# A minibinder against a replication-associated protein

The target, a replication-associated protein ORF2/G2P domain-containing protein: MSSPSPRAGDELRHMIEAVTFLNPAAVTLTLKKRAGGNVIDQIKASINFRHFRNRLDHAVLGSAAKKHGRRLRMLAVLEISADNRLHYHCIIDRPYHCSFERFSAIVREQWSKTDFGYQQIDIQDQADAGWTDYILKQRQKCSLFDSIDWANCHLIAG

The starting binder, of 93 residues: DEEKKLKQKFNFRQKLSQELHLSVLKQIKAKKINLKNIKKEAKKIVEDLKKEGKYDSDIKKFPVKLIKKGDSIFVYFNGDLIFSLSSEELKKQ

The binder's first helix lay across the target, placing Phe10 against a target helix bearing Gln42, Ile43 and Ser46, and Leu22 against target Leu12 and Met15. The helix's middle and the binder's third strand met the target's C-terminal stretch, from Asp149 to Gly158.

All structures and binding outcomes here were computed, not measured. Each design was made from the best so far, the working design, and compared with it; only improvements were carried forward.

## The first helix and third strand

The first design was L6E+S17A+H21N+L85V. Leu6 had touched target Ile43, Ser17 target Trp150, His21 target Leu155 and Ile156, and Leu85 target Ile156. One would expect this variant to bind more tightly than the start, and it became the working design. In a shifted pose, Ala17 reached target Ala151 as well as Trp150, and Asn21 met target Met15 and Trp150; Glu6 and Val85 kept the old contacts. Smaller side chains may have let the helix settle closer.

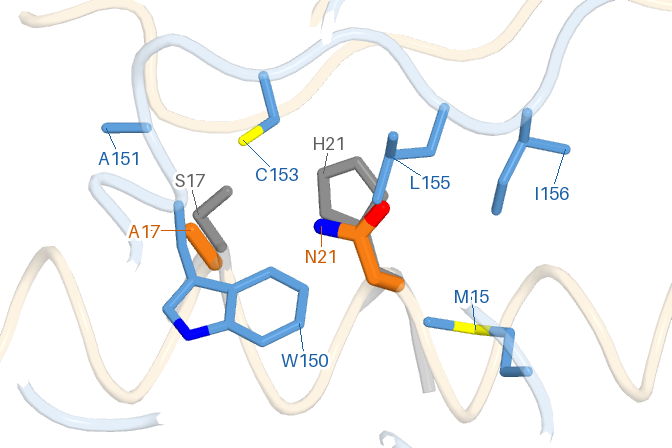
H21N and S17A near target Met15, Trp150 and Ala151, with old side chains gray, new ones orange and target residues blue. Only one of the repeated predictions is pictured each time, with dashes for its possible hydrogen bonds; the discussion ignores those that don't recur across predictions.

Q14N+A17K altered Ala17, beside target Trp150 and Ala151, and Gln14, which hydrogen-bonded to their backbone and to target Asp149. The predicted verdict was greatly reduced binding. The pose shifted, and Asn14 kept the backbone bonds but lost Asp149, probably being too short. Lys17 retained alanine's partners but may have crowded them.

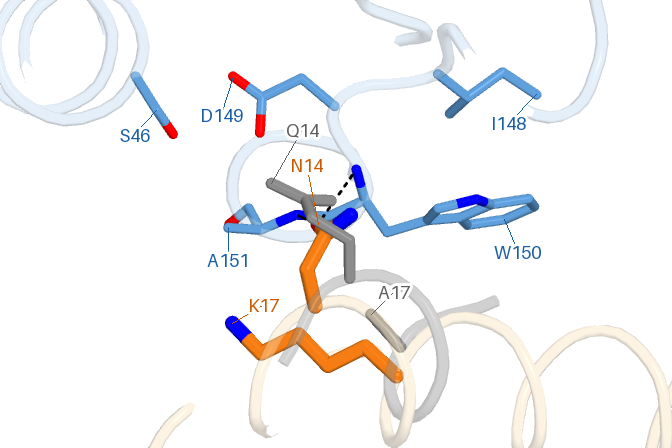
Q14N and A17K near target Asp149, Trp150 and Ala151.

In N21Q+V85L+S86D+E88K, Asn21 had touched target Met15 and Trp150, Val85 target Ile156, and Glu88 nothing consistently; Ser86 had formed backbone hydrogen bonds with target Ile156 and Gly158. Predicted affinity fell sharply. Gln21 gained hydrogen bonds to the target backbone and Leu85 kept Ile156, but Asp86 lost its backbone pairing, a possible cause.

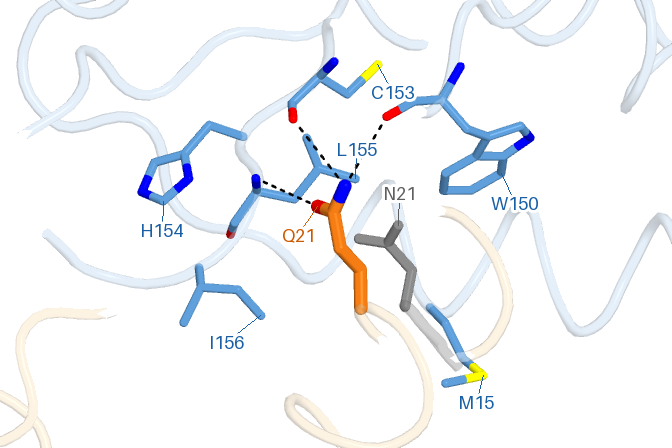
N21Q near target Trp150, Cys153 and Leu155.

Q14S+I82F+S84M+V85F replaced Gln14, Ile82, which grazed target Trp150 and Ala151, Ser84, hydrogen-bonded to target His154, and Val85, against target Ile156. The variant was modelled as a far weaker binder. Phe82 met target Ala151 in a shifted pose, but Ser14 and Met84 lost the hydrogen bonds and Phe85 had no lasting contact. Added bulk apparently could not replace polar pairing.

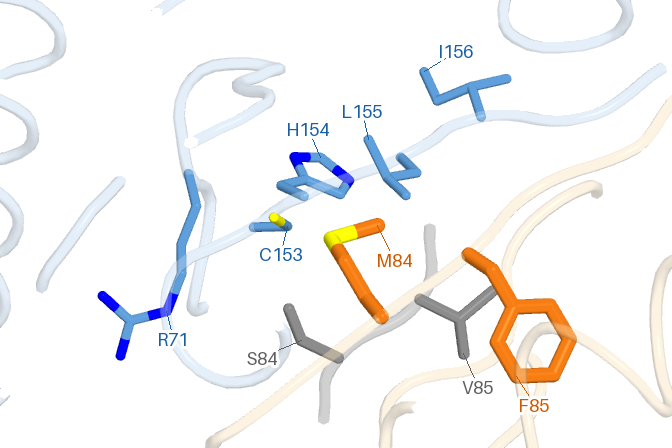
S84M and V85F near target His154 and Ile156.

## The flanks and center of the site

F10R+L22R+K26M+L81M changed Phe10, on the target's Ile43 helix; Leu22, on target Glu11 and Leu12; Lys26, salt-bridged to that Glu11; and Leu81, on target Arg71. One would expect much weaker binding. No reliable pose emerged, though placing charges at hydrophobic contacts was plausibly costly.

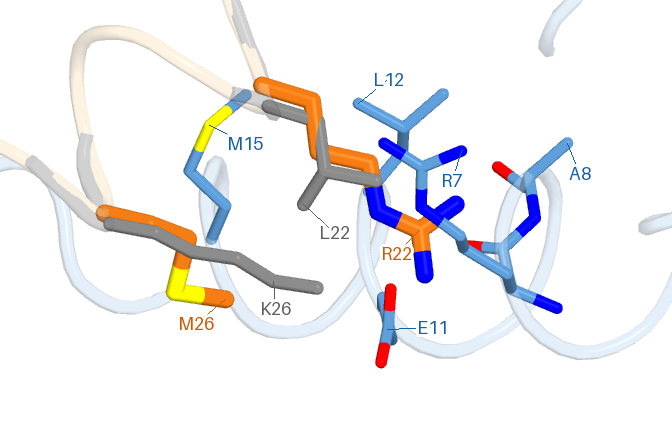
L22R and K26M, laid onto the earlier pose, near target Glu11, Leu12 and Met15.

Next came N21R+K69L+D71E+E88K. Asn21 had touched target Met15 and Trp150, and Lys69 target His68, while Asp71 and Glu88 lacked regular partners. The computed verdict was a large loss of binding. The complex could not be modelled with confidence; arginine may have been too large for position 21.

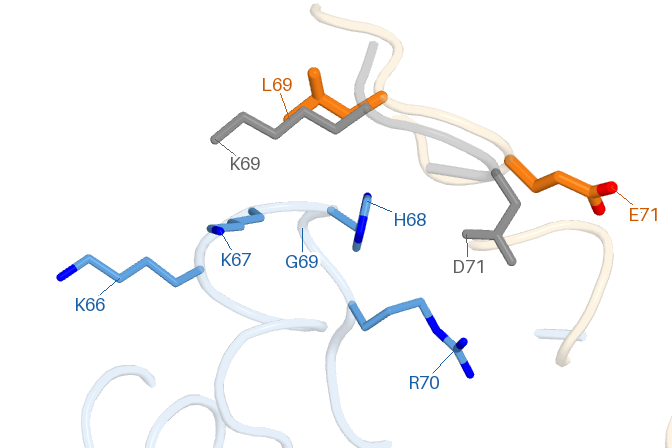
K69L and D71E, laid onto the earlier pose, near target Lys67, His68 and Gly69.

F10M+Q14R+L25M+E88A replaced Phe10 on the target's Ile43 helix, Gln14 at target Asp149, Leu25 on target Met15, and the unpartnered Glu88. Predicted affinity declined. The pose moved, Met10 lost target Ser46, and Arg14 traded glutamine's hydrogen bonds for a salt bridge with target Asp146. That bridge and broader packing by Met25 seemingly fell short of compensating.

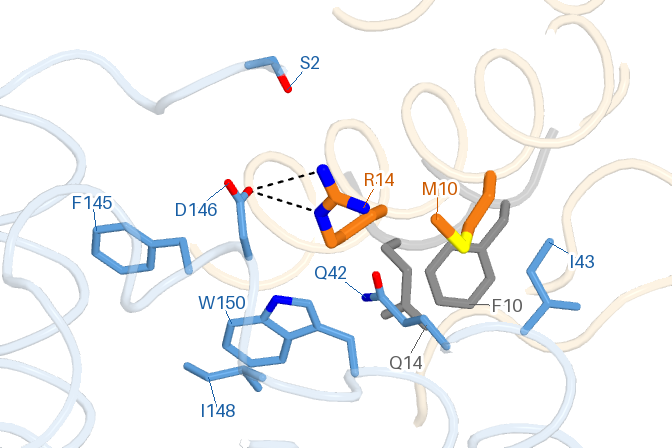
Q14R and F10M near target Gln42, Ile43 and Asp146.

F10S+L22K+L25I+L81A altered residues resting on target Ile43, Leu12, Met15 and Arg71, respectively. The variant was predicted to be a much weaker binder. Its placement was uncertain, but it had probably surrendered too much hydrophobic surface.

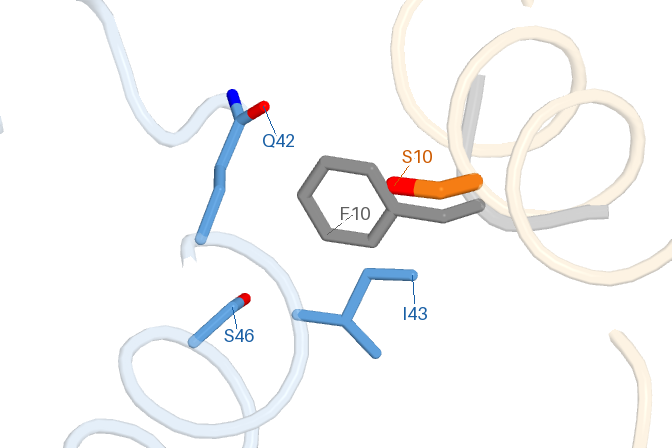
F10S, laid onto the earlier pose, near target Gln42, Ile43 and Ser46.

Q14N+Q18D+N21I+I82V changed Gln14, Gln18, Asn21 and Ile82, all bordering target Trp150; Gln18 also touched target Leu12. One would expect far weaker binding. The binder shifted: Asn14 lost steady contact, Asp18 and Ile21 met target Phe145, and Val82 paired with the backbone of target Ala151. Phe10 lost target Gln42 and Ser46, suggesting that the helix had slipped from its seat.

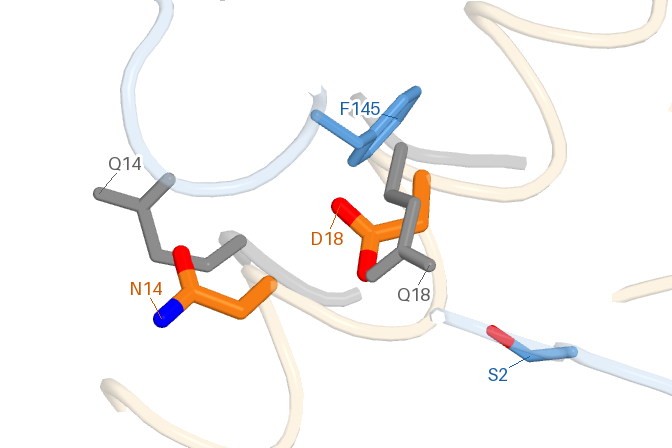
Q18D and Q14N near target Ser2 and Phe145, with the old binder laid onto the new pose.

In K7Y+Q14N+S72K+E88D, Lys7 had only brushed target Ile43 and Ser72 target Gly69; Glu88 had no partner, and Gln14 held its hydrogen bonds. The predicted verdict was sharply reduced binding. No dependable pose was found, leaving the shortened residue 14 a suspect from earlier designs.

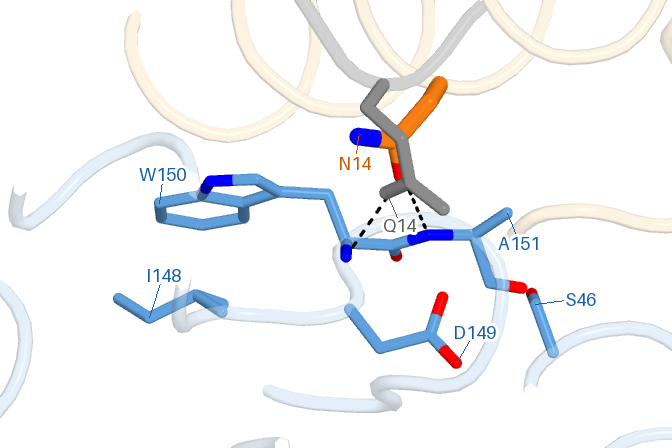
Q14N near target Asp149, Trp150 and Ala151.

## The periphery and the target's C-terminus

Q27M+E89D changed binder residues that made no steady target contact. Predicted affinity improved, and this became the working design. Neither new residue made steady contact in this model, so the contacts did not explain the gain.

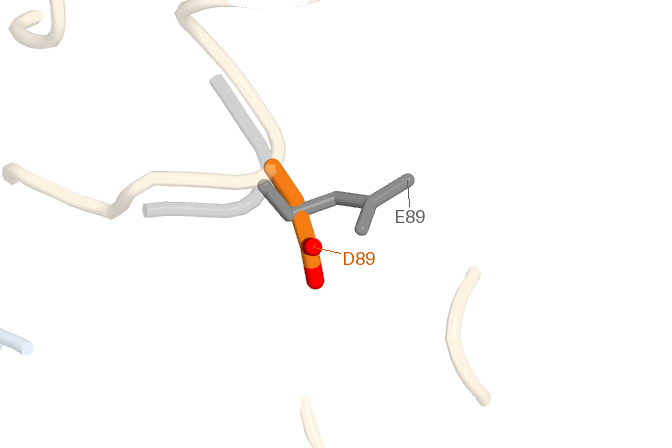
E89D, with no target residue close enough to be drawn.

E19T+S86A likewise replaced Glu19 and Ser86, neither then in regular contact with the target. The variant was computed to be a far weaker binder. Ala86 packed against target Arg70 and Gly158, while Thr19 stayed clear. The contacts offered no evident cause.

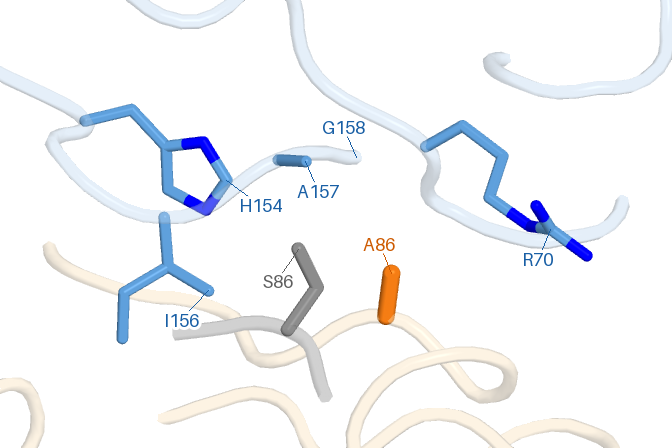
S86A near target Arg70 and Gly158.

Q18M+S84Y replaced Gln18, on target Phe145 and Trp150, and Ser84, which skimmed target Arg71 and His154. One would expect much weaker binding. Met18 kept the same partners, and Tyr84 lay against target Arg70, Arg71 and Ala157. As with methionine earlier, position 84 may have suited a small hydroxyl-bearing residue better than a bulky one.

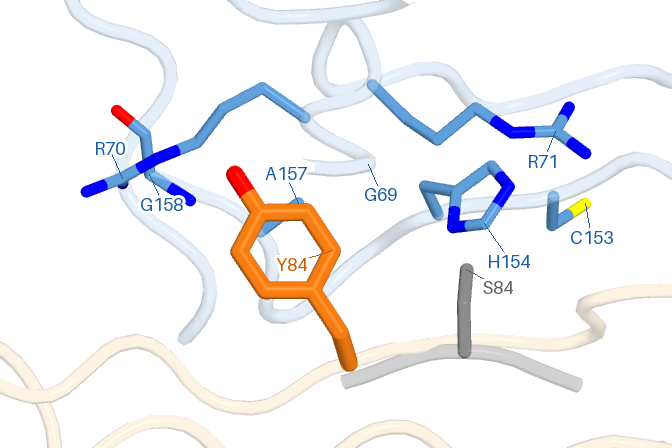
S84Y near target Arg70, Arg71 and Ala157.

K9I+N11E+A42V+Y55F altered binder positions without lasting target contacts. The predicted verdict was improved binding, making this the working design. The new residues also stayed off the target, but Leu25 and Phe83 gained target Ile156, and Ser72 gained target His68. Changes within the binder may have adjusted how it presented its surface.

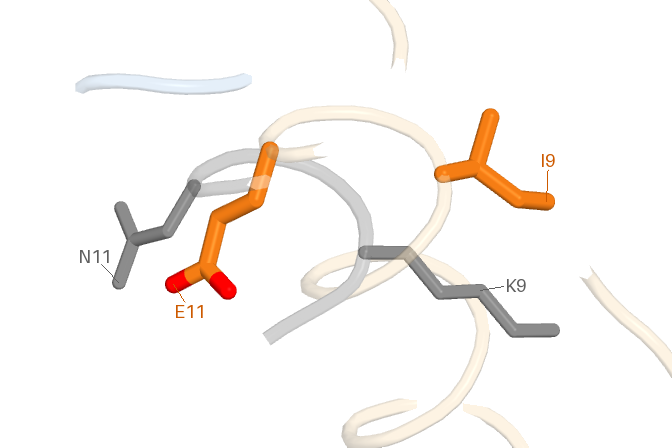
K9I and N11E, with no target residue close enough to be drawn.

## Along the first helix

F10L+L25E+K69R+F74T replaced Phe10 on the target's Ile43 helix, Leu25 on target Ile156, Lys69 near target Lys66 and Lys67, and Phe74 on target Gly69. Predicted affinity dropped steeply. The binder docked differently, with Leu10 on target Trp150, Leu155 and Ile156, and Glu25 salt-bridged to target Arg50. Losing aromatic and aliphatic packing probably undid the original arrangement.

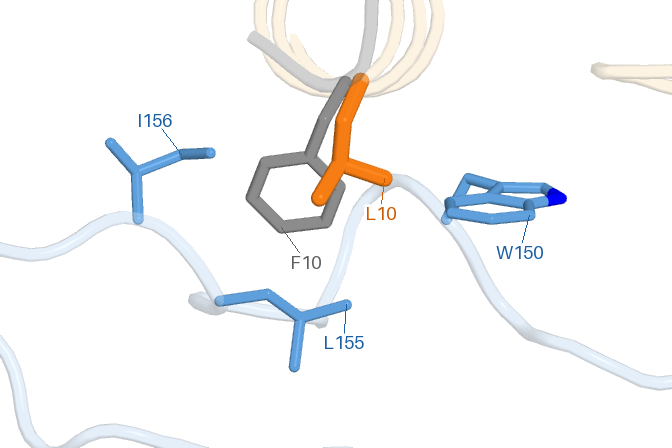
F10L near target Trp150, Leu155 and Ile156, with the old binder laid onto the new pose.

Q18Y+N21T changed Gln18 and Asn21, both against target Trp150; Asn21 also touched target Leu155 and hydrogen-bonded to its backbone. The variant was predicted to be a weaker binder. Tyr18 added target Leu12 and Phe145, but Thr21 lost Leu155, and that hydrogen bond may have mattered more than the extra packing.

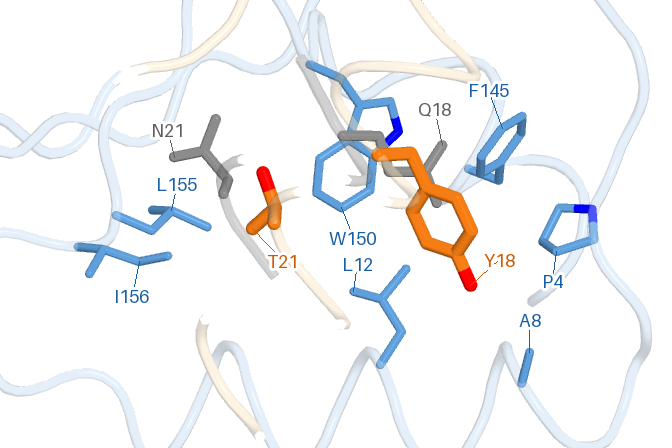
N21T and Q18Y near target Leu12, Phe145, Trp150 and Leu155.

## The assembled interface

The best design combined L6E+S17A+H21N+L85V, Q27M+E89D and K9I+N11E+A42V+Y55F. Its interface was modelled with confidence, and it was predicted to bind far better than the start.

Its sequence: DEEKKEKQIFEFRQKLAQELNLSVLKMIKAKKINLKNIKKEVKKIVEDLKKEGKFDSDIKKFPVKLIKKGDSIFVYFNGDLIFSVSSEDLKKQ

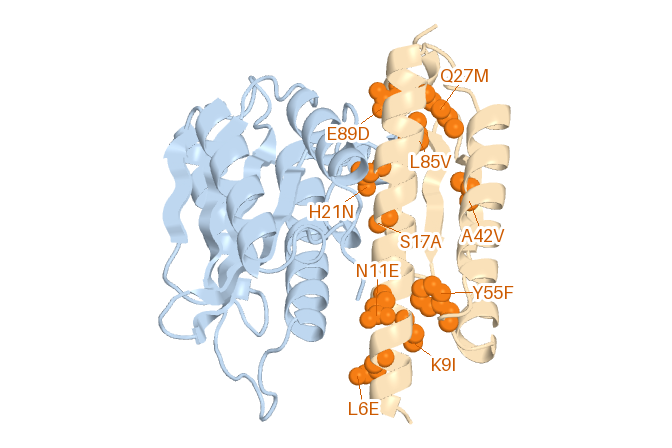
The final complex, with the target pale blue, the binder pale orange and side chains differing from the start as orange spheres.

No substitution was tested alone, so preferences at single positions remained inferences. The predictions favored a helix with aromatic Phe10 against target Gln42, Ile43 and Ser46, and Gln14 reaching target Ser46, Asp149 and the backbone of Trp150 and Ala151. Around target Trp150 they favored a small Ala17, Gln18, and the compact amide of Asn21, bonded to the backbone of target Leu155.

Hydrophobic side chains suited the rest: Leu22 on target Leu12 and Met15, and Val24, Leu25, Ile28 and Phe83 around target Ile156. From the binder's sheet, Ser72 and Ser84 hydrogen-bonded to the backbone of target His68 and Gly69, Leu81 covered target Arg71, and Asp80 paired with target Arg50.

The predictions disfavored designs that replaced Phe10, Gln14, Gln18, Asn21 or Ser86, put charge at positions 22 or 25, or added bulk at 17 or 84. New contacts alone did not raise predicted affinity, whereas some changes away from the interface did.